How a nanobody fits one face of a DUF3558 domain

The target is a DUF3558 domain-containing protein from the bacterium Actinophytocola, and the binder is a nanobody, a single antibody domain that grips mainly through three loops, CDR1 to CDR3. Every structure and every binding effect described here is computed; nothing has been measured. Residues are numbered sequentially along each chain shown, so the nanobody numbers follow no antibody scheme.

Target sequence: MLSGCSDEGANPTPASEPAEQTSLVIPEVGRPLEVGADACALLDERQRRELGLPGVVRGDGDGTCDLHRDAQRPDESDYLRIVVFAEGGLADQYAQCGTLDCSRWTTDSIDGYPVIRAADELTAKYRGCKIFLGVSDTSVVTFVDVAVGSGAGGEDCARAERAAGMVLVTLG

Starting nanobody sequence: QVQLVESGGGLVQAEGSLRLSCLVSGDTFSFFQMGWYRQAPGKQREFVARIGYLGGTSYADSVRGRFTISKDNSKKTLYLQMGSLQPEDTAVYYCRLLSYFDYWGQGTQVTVSS

Modelled complex:
């Protein structure tokens, strides 16, 4: 891809790079979790309030759930978009990154479950965060966090990662 | 700005095939998911197929096995291969890019004659 995953100056290609080449090594899911298709069911009202995103806007049959700071002004409100993909595990889906620019992606673990932080040009443009949480060999939960104004969503992915931890509690 | 332009629609006989394309223009092809939706006259728009950023696919039951969604990141293009077309597939087909915001194309007409 040209990428909607951008090469634009994130890591300068003009300088000689270190000799190391990296691909992400995605850990396997040790204890798989079952997840349904309704992303809005993954966080209850208390959890949404703890995230500062009490408003719910359900997608039109597309499997998305948008959690908003102010659902009365959704166009002007921080939001966290959650989507369940039940078409493969994180490692399987990562393998599709062959034509995308994934050079800024990193991996981590939340409560023993693998996570990809998928930084790209949109995360920079919107002061946001995109993470993929591997919950089983067949399912990934995706979080897109968009901060508006002084919102904290784009700061080191903290809100998205906190939400991922809450989802693991729901599923656990 | 991001723009989506569909092409490949037209008139086709039942049991025929068409391939729809959706070119994404603008500063980015980065997306959360892309998809195809359709709207027949007098009906609500309905989901057809989607493909996630990591390549996972999903289909409406009415098209599963007959339609295939795919993408080519280097060409910034989303595809819908439609086979075994039936008159009830007649609709305007819309490309959608779901990213931090939702983007929609203008649609391309598909008409399947019996």
């Amino acid at each position: 891809m040209l990428s909607g995953c951008s090469d634009e100056g994130a890591n300068p290609t003009p300088a000689s790079e270190p000799a190391e080449q990296t691909s992400l090594v995605i850990p396997e899911v040790g204890r798989p979790l079952e997840v349904g298709a309704d992303a809005c069911a993954l966080l209850d009202e208390r959890q949404r309030r703890e995230l500062g995103l009490p408003g719910v806007v359900r997608g039109d049959g597309d499997g998305t759930c948008d959690l908003h700071r102010d659902a009365q002004r959704p166009d002007e409100s921080d939001y966290l978009r959650i989507v369940v993909f039940a078409e493969g595990g994180l490692a399987d889906q990562y393998a599709q990154c062959g034509t995308l620019d994934c050079s800024r992606w990193t991996t981590d673990s939340i409560d023993g479950y693998p996570v990809i932080r998928a930084a790209d040009e949109l995360t920079a443009k919107y002061r946001g965060c995109k993470i993929f949480l591997g919950v089983s060999d067949t399912s990934v939960v995706t979080f897109v966090d968009v901060a508006v104004g002084s919102g904290a969503g784009g700061e080191d992915c903290a809100r998205a990662e906190r939400a991922a931890g809450m989802v693991l509690v729901t599923l656990g | 700005q991001v723009q989506l332009v569909e092409s490949g629609g037209g008139l086709v006989q039942a049991e025929g095939s068409l391939r729809l394309s959706c070119l994404v223009s603008g500063d980015t092809f980065s997306f959360f998911q892309m998809g195809w939706y359709r709207q027949a006259p007098g009906k609500q728009r309905e989901f057809v197929a989607r493909i996630g950023y990591l390549g996972g696919t999903s289909y409406a039951d009415s098209v599963r096995g007959r339609f295939t969604i795919s993408k080519d990141n280097s060409k910034k293009t989303l595809y819908l291969q439609m086979g075994s077309l039936q008159p009830e597939d007649t609709a305007v087909y819309y490309c959608r890019l779901l990213s931090y915001f939702d983007y929609w194309g203008q649609g391309t007409q598909v008409t399947v004659s019996s």

The target site combines greasy and charged surface. Its strands present Val83, Phe85, Phe132, Val144 and Val146, with Arg81 close by. One helix contributes Gln93 and Gln96, another Leu122 and Tyr126, and the loops add Trp105, Leu100 and several acids, including Asp62 and Glu87. In the starting model, the binder's Tyr100 in CDR3 lies against Leu122, Tyr126, Val144 and Val146, while its Tyr53 and Leu54 in CDR2 reach Trp105 and Phe132. Binder Arg96 and Asp102 form salt bridges with target Asp62 and Arg81. Each variant below is built on the parent sequence, meaning the best design so far.

The first variant carries one CDR2 replacement, G52N. Gly52 has no side chain and only grazes the target's Phe85. After G52N, the predicted affinity for the target is higher, so Asn52 joins the parent sequence. Asn52 now rests against Phe85 and Phe132 and hydrogen-bonds to Gln93. A likely reason is that a small polar side chain supplies contacts glycine cannot, even though two backbone hydrogen bonds from CDR3 disappear in this model.

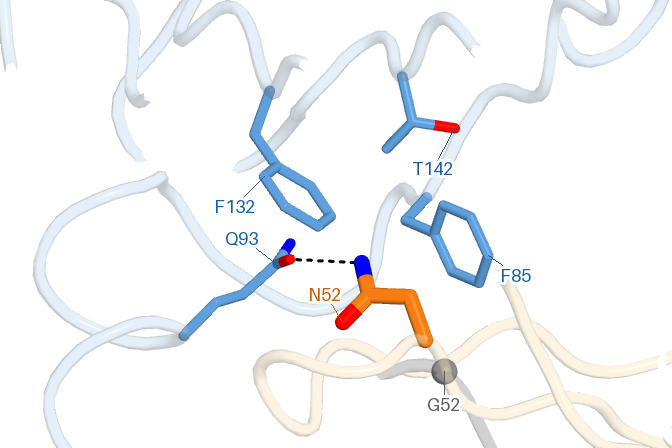
Close-up of G52N with the old side chain in gray, the new one in orange and target residues Phe85, Gln93, Phe132 and Thr142 in blue. The close-ups each come from a single predicted structure, whose polar contacts are dashed; a bond that most other predictions lack is treated as absent in the text.

The next variant makes the CDR1 replacement F32V. In the parent sequence, Phe32 lies against the target's Val144. In simulations of the complex with the target, the F32V variant is predicted to bind about as favorably as the parent sequence, which therefore stays unchanged. Val32 is smaller and only brushes Leu122. Neighboring Phe31 picks up contact with Asp120, and this may help offset the loss.

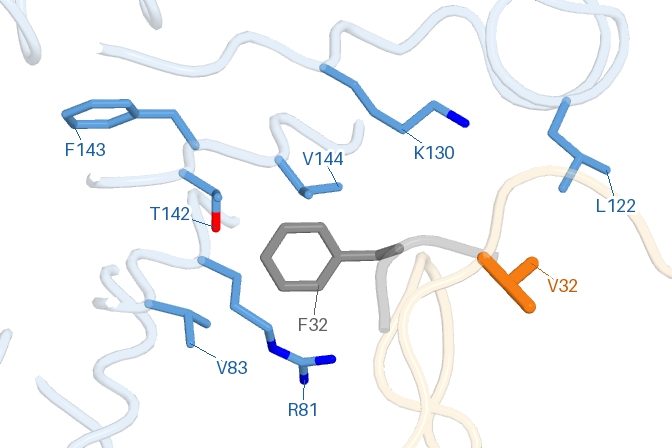
Close-up of F32V with target residues Arg81, Val83, Leu122, Lys130, Thr142, Phe143 and Val144.

Three replacements come together next: L54F and G56F in CDR2, and L98F in CDR3. Leu54 touches Gln93, Tyr94, Trp105 and Phe132; Gly56 only skims Phe85 and Gln93; Leu98 sits against Arg81. Model output for L54F, G56F and L98F: improved binding to the target. All three are carried forward. Phe54 keeps its old neighbors and adds Cys97, Phe56 spreads over Phe85, Glu87, Gly88, Gln93 and Gln96, and Phe98 stays on Arg81. Larger aromatic surface probably helps, but the model does not show which replacement matters most.

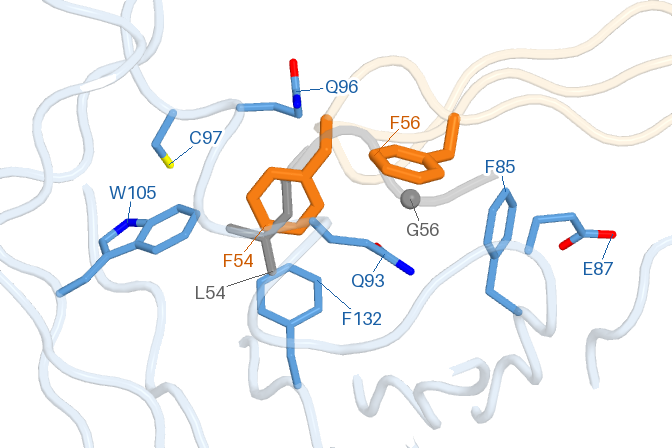
Close-up of L54F and G56F with target residues Phe85, Glu87, Gln93, Gln96, Cys97, Trp105 and Phe132.

The following variant combines D27R and F32Y in CDR1 with Y53W and F54I in CDR2. Asp27 only grazes Lys125. Phe32 meets Val83, Thr142 and Val144, Tyr53 meets Leu100 and Trp105, and Phe54 sits among Gln93, Tyr94, Cys97, Trp105 and Phe132. Here's my read on the four together: probably a large loss in predicted affinity, so the parent sequence stays. The model cannot place this variant reliably on the target, so there are no trustworthy new contacts to interpret and no single replacement to blame.

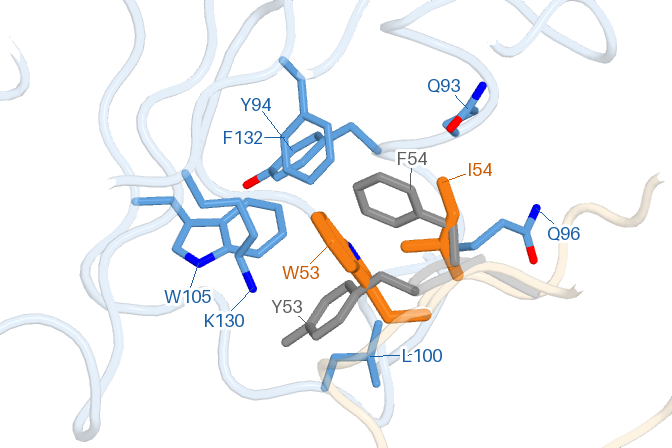
Close-up of F54I and Y53W, with the variant laid onto the earlier design's pose and target residues Gln93, Tyr94, Gln96, Leu100, Trp105, Lys130 and Phe132 drawn.

Another variant joins F31W and F32Y in CDR1 to S58K in CDR2. Phe31 grazes Lys130, Phe32 covers Val83, Thr142 and Val144, and Ser58 hydrogen-bonds to Glu87. After these replacements, the predicted affinity is about the same, and none is kept. Trp31 gains broad contact with Leu100, Asp101, Trp105, Asp120 and Leu122, while Tyr32 moves to Leu122 and Lys58 forms a salt bridge with Glu87. The new contacts may simply be balanced by those given up, including Phe32's place on the strands.

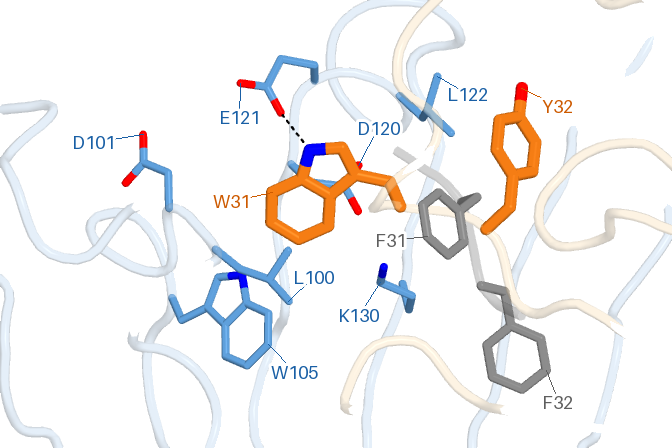
Close-up of F31W and F32Y with target residues Leu100, Asp101, Trp105, Asp120, Glu121, Leu122 and Lys130.

Four replacements follow: Q33L in CDR1, R50K and S58K in CDR2, and S99D in CDR3. Gln33 skims Thr64 and Phe85. Arg50 pairs with Glu87, and its side chain also hydrogen-bonds to the backbone of Asp62 and Val84. Ser58 hydrogen-bonds to Glu87, and Ser99 lies near Tyr79, Arg81 and Val144. In simulations of the complex with the target, this variant is predicted to bind more favorably than the parent sequence, so all four are carried forward. Leu33 settles on Val83 and Phe85, Lys50 keeps the Asp62 hydrogen bond but loses the Glu87 salt bridge, and Asp99 gains one with Lys130. Better greasy contact at 33 and matched charge at 99 are plausible reasons, though the four are not separated.

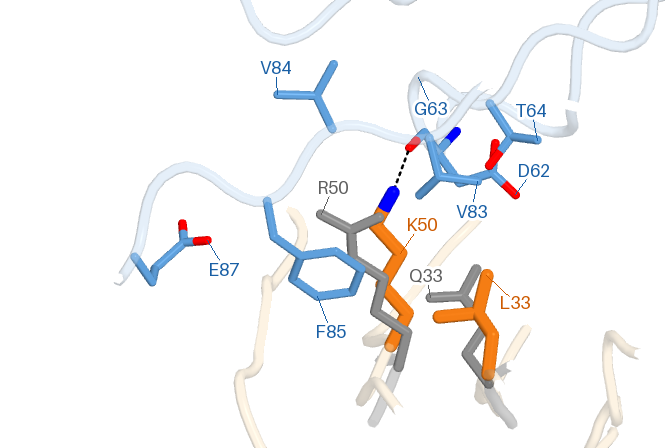
Close-up of R50K and Q33L with target residues Asp62, Gly63, Thr64, Val83, Val84, Phe85 and Glu87.

The next variant carries T28V, F56V, F98Y and Y100R. Thr28 skims Leu122 and Lys125, Phe56 covers Glu87, Gly88, Asp92 and Gln93, and Phe98 sits on Arg81. Tyr100 fills a wide patch from Leu122 to Val146 and hydrogen-bonds to Thr123. Model output for the four: impaired binding to the target, and the parent sequence stays. Val28 has no steady contact, Val56 touches Phe85 and Gln93, and Tyr98 gains a hydrogen bond to Asp62. Arg100 keeps only Tyr126 and its backbone hydrogen bond to Tyr79. Lost packing around 100 may contribute, but the replacements are bundled.

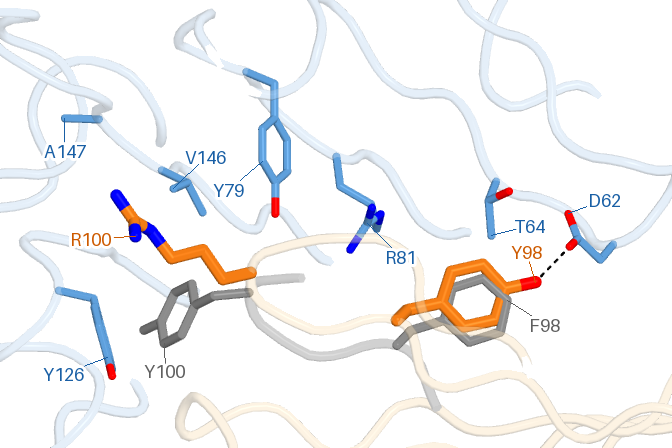
Close-up of Y100R and F98Y with target residues Asp62, Thr64, Tyr79, Arg81, Tyr126, Val146 and Ala147.

A single CDR2 replacement, F54L, comes next. Phe54 lies against Gln93, Gln96, Trp105 and Phe132. Here's my read on F54L: probably a large loss in predicted affinity, so Phe54 stays. Leu54 still touches Gln93 and Gln96 and reaches Asp92, but it leaves Trp105 and Phe132. The likely reason is that leucine is smaller and lacks the aromatic ring that meets those two aromatic residues.

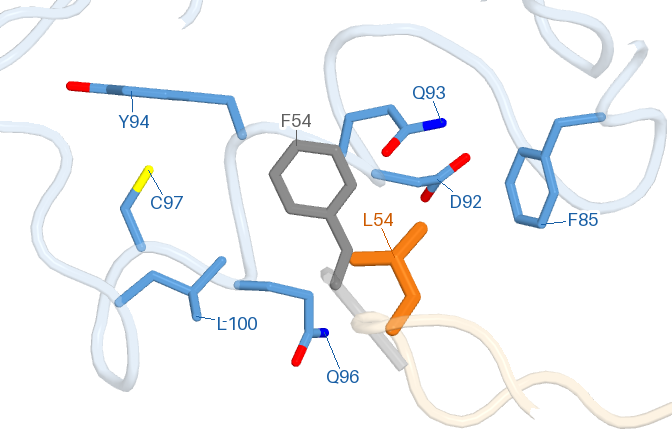
Close-up of F54L with target residues Phe85, Asp92, Gln93, Tyr94, Gln96, Cys97 and Leu100.

At position 33 in CDR1, the replacement is L33R. Leu33 rests on the target's Val83 and Phe85. After L33R, the predicted affinity is much lower, and Leu33 stays. Arg33 only grazes the same two residues, and nearby Phe32 and Phe47 lose contacts as well. A charged side chain probably pays a price for sitting against a greasy surface with no acid to pair with in the model.

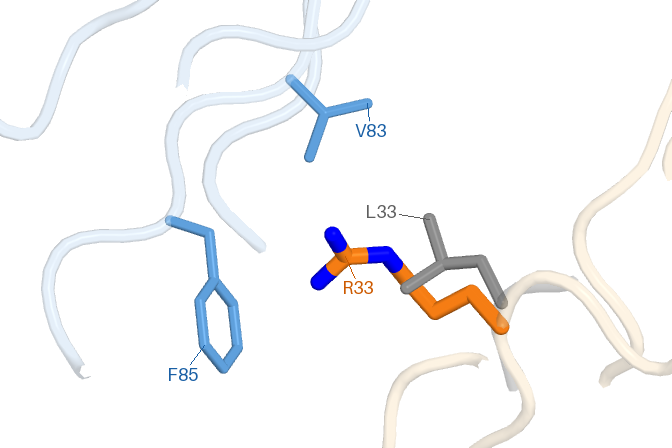
Close-up of L33R with target residues Val83 and Phe85.

This variant combines F32L, Y53S, Y100E and F101I. Phe32 touches Lys130, Phe132, Thr142 and Val144. Tyr53 covers Leu100 and Trp105, and its side chain hydrogen-bonds to the backbone of Asp101. Tyr100 fills its broad patch, and Phe101 meets Tyr126. In simulations of the complex with the target, the variant is predicted to bind less favorably than the parent sequence, which is retained. Ser53 merely skims Leu100, while Ile101 keeps Tyr126. Glu100 forms a salt bridge with Lys130 but sits near the like-charged Asp120. Lost contact at 53 and that repulsion may both contribute.

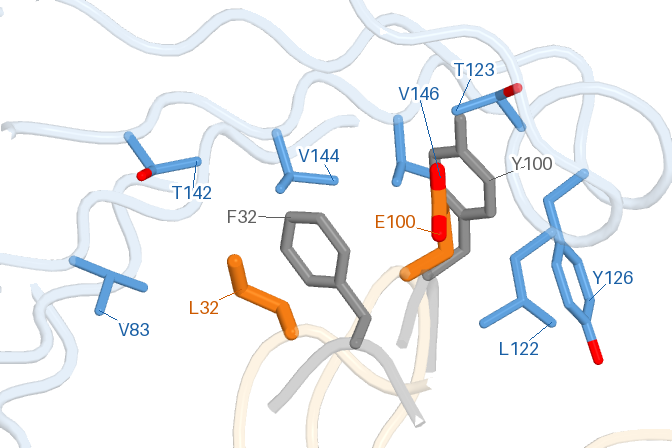
Close-up of Y100E and F32L with target residues Val83, Leu122, Thr123, Tyr126, Thr142, Val144 and Val146.

Next come N52G and Y53G in CDR2 with F98Y in CDR3. Asn52 touches Phe85 and hydrogen-bonds to Gln93, Tyr53 covers Leu100 and Trp105, and Phe98 rests on Arg81. Model output for this trio: strongly impaired binding to the target, so the parent sequence stands. Gly52 and Gly53 leave only faint contacts with Phe85 and Leu100, whereas Tyr98 keeps Arg81 and adds Thr64. Removing two side chains from CDR2 is the likelier source of the loss, though the trio is not separated.

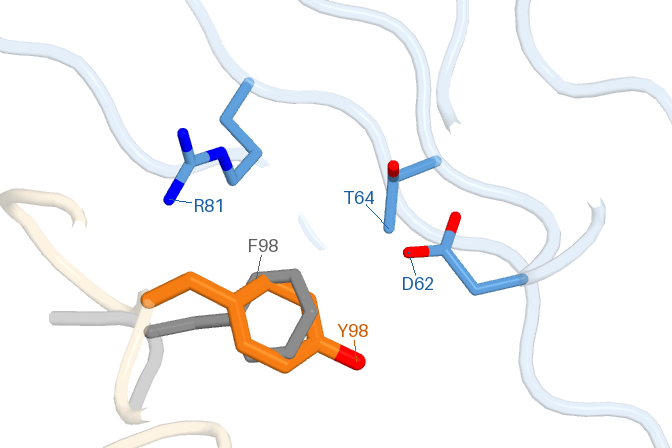
Close-up of F98Y with target residues Asp62, Thr64 and Arg81.

The following variant carries F29S, F31Y, F54L and T57K. Phe29 skims Leu122, Phe31 has no steady contact, Phe54 holds its aromatic neighbors, and Thr57 grazes Phe85 and Glu87. Here's my read on the four: probably a large loss in predicted affinity, and none is kept. Ser29 gains a hydrogen bond to Glu121, Tyr31 remains without steady contact, and Lys57 only skims Glu87. Leu54 again loses Trp105 and Phe132, a change that came with a large predicted loss when made alone, so it probably contributes here.

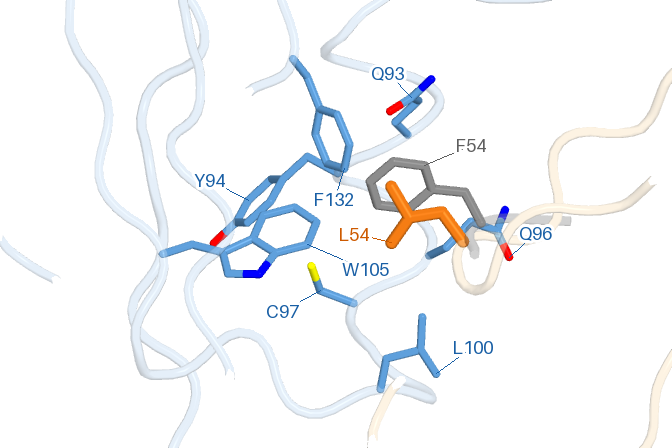
Close-up of F54L with target residues Gln93, Tyr94, Gln96, Cys97, Leu100, Trp105 and Phe132.

Another variant joins N52G and F54L to F98L. The parent's Asn52 holds Phe85 and Gln93, Phe54 holds Trp105 and Phe132 along with the two glutamines, and Phe98 sits on Arg81. After these replacements, the predicted affinity is much lower, and the parent sequence remains. The whole binder shifts on the target. Gly52 only skims Glu87, Leu54 moves to Glu87, Asp92 and Gln96, and Leu98 touches Thr64 and Arg81. Losing anchors at 52 and 54 may loosen the original placement, but their shares cannot be separated.

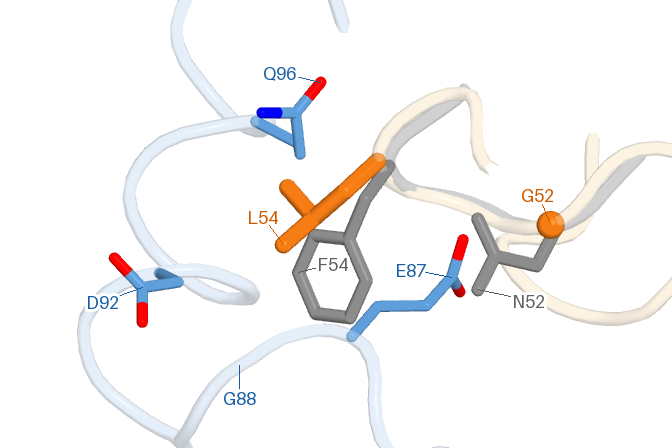
Close-up of F54L and N52G, with the old binder laid onto the new pose and target residues Glu87, Gly88, Asp92 and Gln96 drawn.

The CDR3 replacement Y100R is now made alone. Tyr100 lies against Leu122, Thr123, Tyr126, Lys130, Val144 and Val146, among others, and hydrogen-bonds to Thr123. In simulations of the complex with the target, the Y100R variant is predicted to bind less favorably than the parent sequence, so Tyr100 stays. Arg100 retains Tyr126, Val146 and the backbone hydrogen bond to Tyr79, and its side chain gains one to the backbone of Ala147. That probably does not repay the lost packing, and a positive charge near Lys130 is unlikely to help.

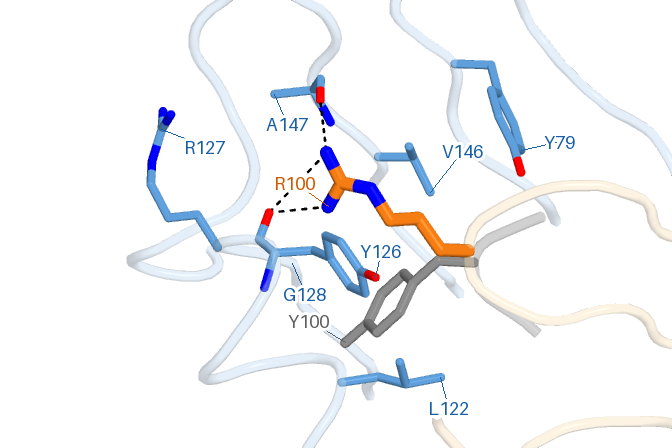
Close-up of Y100R with target residues Tyr79, Leu122, Tyr126, Arg127, Gly128, Val146 and Ala147.

Position 54 is tested again with F54Y alone. Phe54 sits among Gln93, Gln96, Trp105 and Phe132. Model output for F54Y: strongly impaired binding to the target, and Phe54 is retained. Tyr54 keeps all four neighbors, so its own contacts do not explain the result. Elsewhere, Tyr53 loses its hydrogen bond to Asp101 and Tyr100 loses the one to Thr123. The added hydroxyl may fit poorly in this aromatic spot, but that remains a guess.

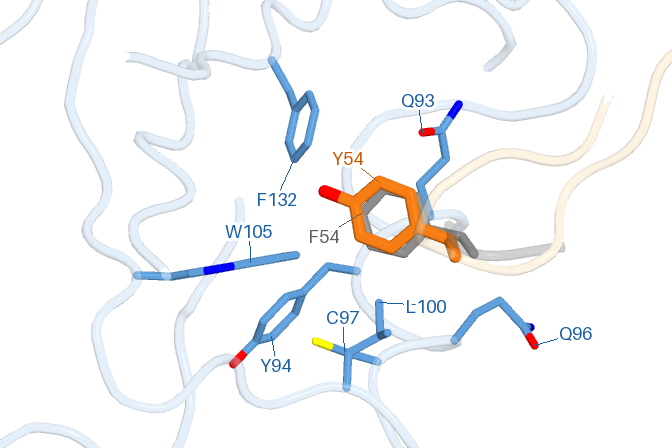
Close-up of F54Y with target residues Gln93, Tyr94, Gln96, Cys97, Leu100, Trp105 and Phe132.

Three CDR2 replacements follow: K50R, Y53L and F54L. Lys50 touches Phe85 and hydrogen-bonds to the backbone of Asp62, Tyr53 covers Leu100 and Trp105, and Phe54 meets Trp105 and Phe132. Here's my read on the trio: probably a large loss in predicted affinity, so the parent sequence stays. Arg50 keeps the Asp62 hydrogen bond but leaves Phe85, Leu53 keeps only Leu100, and Leu54 keeps only Gln93 and Gln96. With both aromatic rings gone, no modelled contact from 53 or 54 reaches Trp105, a likely part of the loss.

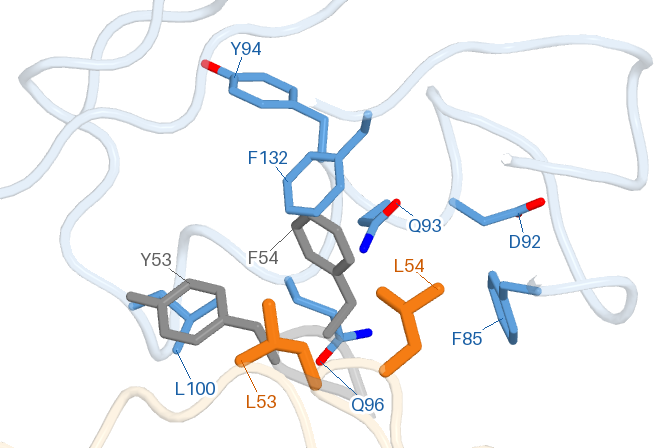
Close-up of F54L and Y53L with target residues Phe85, Asp92, Gln93, Tyr94, Gln96, Leu100 and Phe132.

The next variant combines F32L, K50E, I51Y and Y100S. Phe32 covers Lys130, Phe132, Thr142 and Val144, Lys50 holds Asp62 and Phe85, Ile51 skims Phe85, and Tyr100 fills its broad patch. After these replacements, the predicted affinity is much lower, and none is carried forward. The binder shifts, Leu32 keeps only Thr142, and Glu50 and Tyr51 have no steady contact. Ser100 retains just the backbone hydrogen bond to Tyr79. The small serine cannot fill tyrosine's space, and a negative charge at 50 suits the nearby acids poorly; either may contribute.

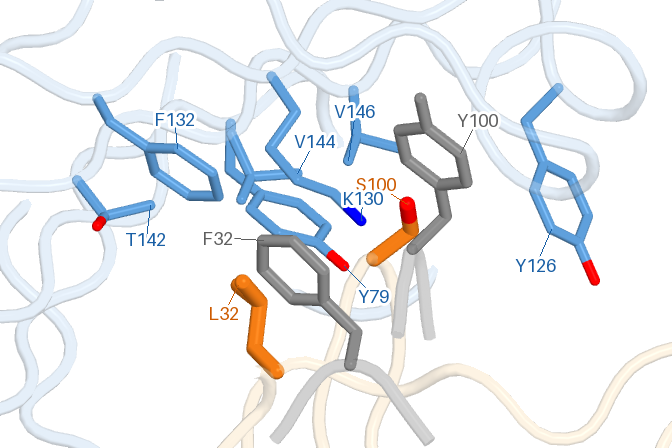
Close-up of Y100S and F32L with target residues Tyr79, Tyr126, Lys130, Phe132, Thr142, Val144 and Val146.

The best design overall is therefore the parent sequence that carries G52N, L54F, G56F, L98F, Q33L, R50K, S58K and S99D. Its predicted binding is far better than that of the starting nanobody, and the model places its interface with confidence.

Final nanobody sequence: QVQLVESGGGLVQAEGSLRLSCLVSGDTFSFFLMGWYRQAPGKQREFVAKINYFGFTKYADSVRGRFTISKDNSKKTLYLQMGSLQPEDTAVYYCRLFDYFDYWGQGTQVTVSS

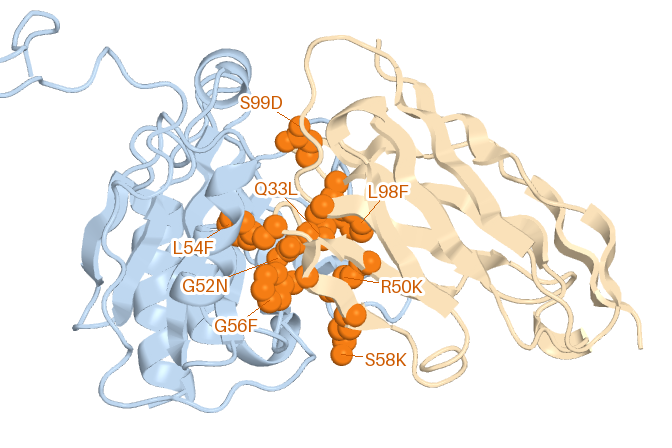
The whole final complex, with the target in pale blue, the binder in pale orange and the side chains that differ from the start shown as orange spheres.

Taken together, the predictions favor a binder that sets aromatic side chains into this target's greasy patches and places polar or charged groups where they find partners. The clearest position is 54: phenylalanine is favored against Trp105 and Phe132, and both leucine and tyrosine carry a large predicted cost when tried alone. Position 100 favors tyrosine over arginine, and the grouped swaps to glutamate and serine also fare worse. Position 33 favors leucine against Val83 and Phe85, and arginine is best avoided there. At 52, asparagine is favored over the original glycine. Tyrosine at 53 looks useful beside Leu100 and Trp105, but it was only ever changed in company. The same doubt covers phenylalanine at 56 and 98, lysine at 50 near Asp62, and aspartate at 99 facing Lys130. Position 32 appears more forgiving, since valine alone made little predicted difference in an earlier parent sequence. Overall, the predictions advise against shrinking the aromatic anchors or placing a charge on greasy surface where it has no partner.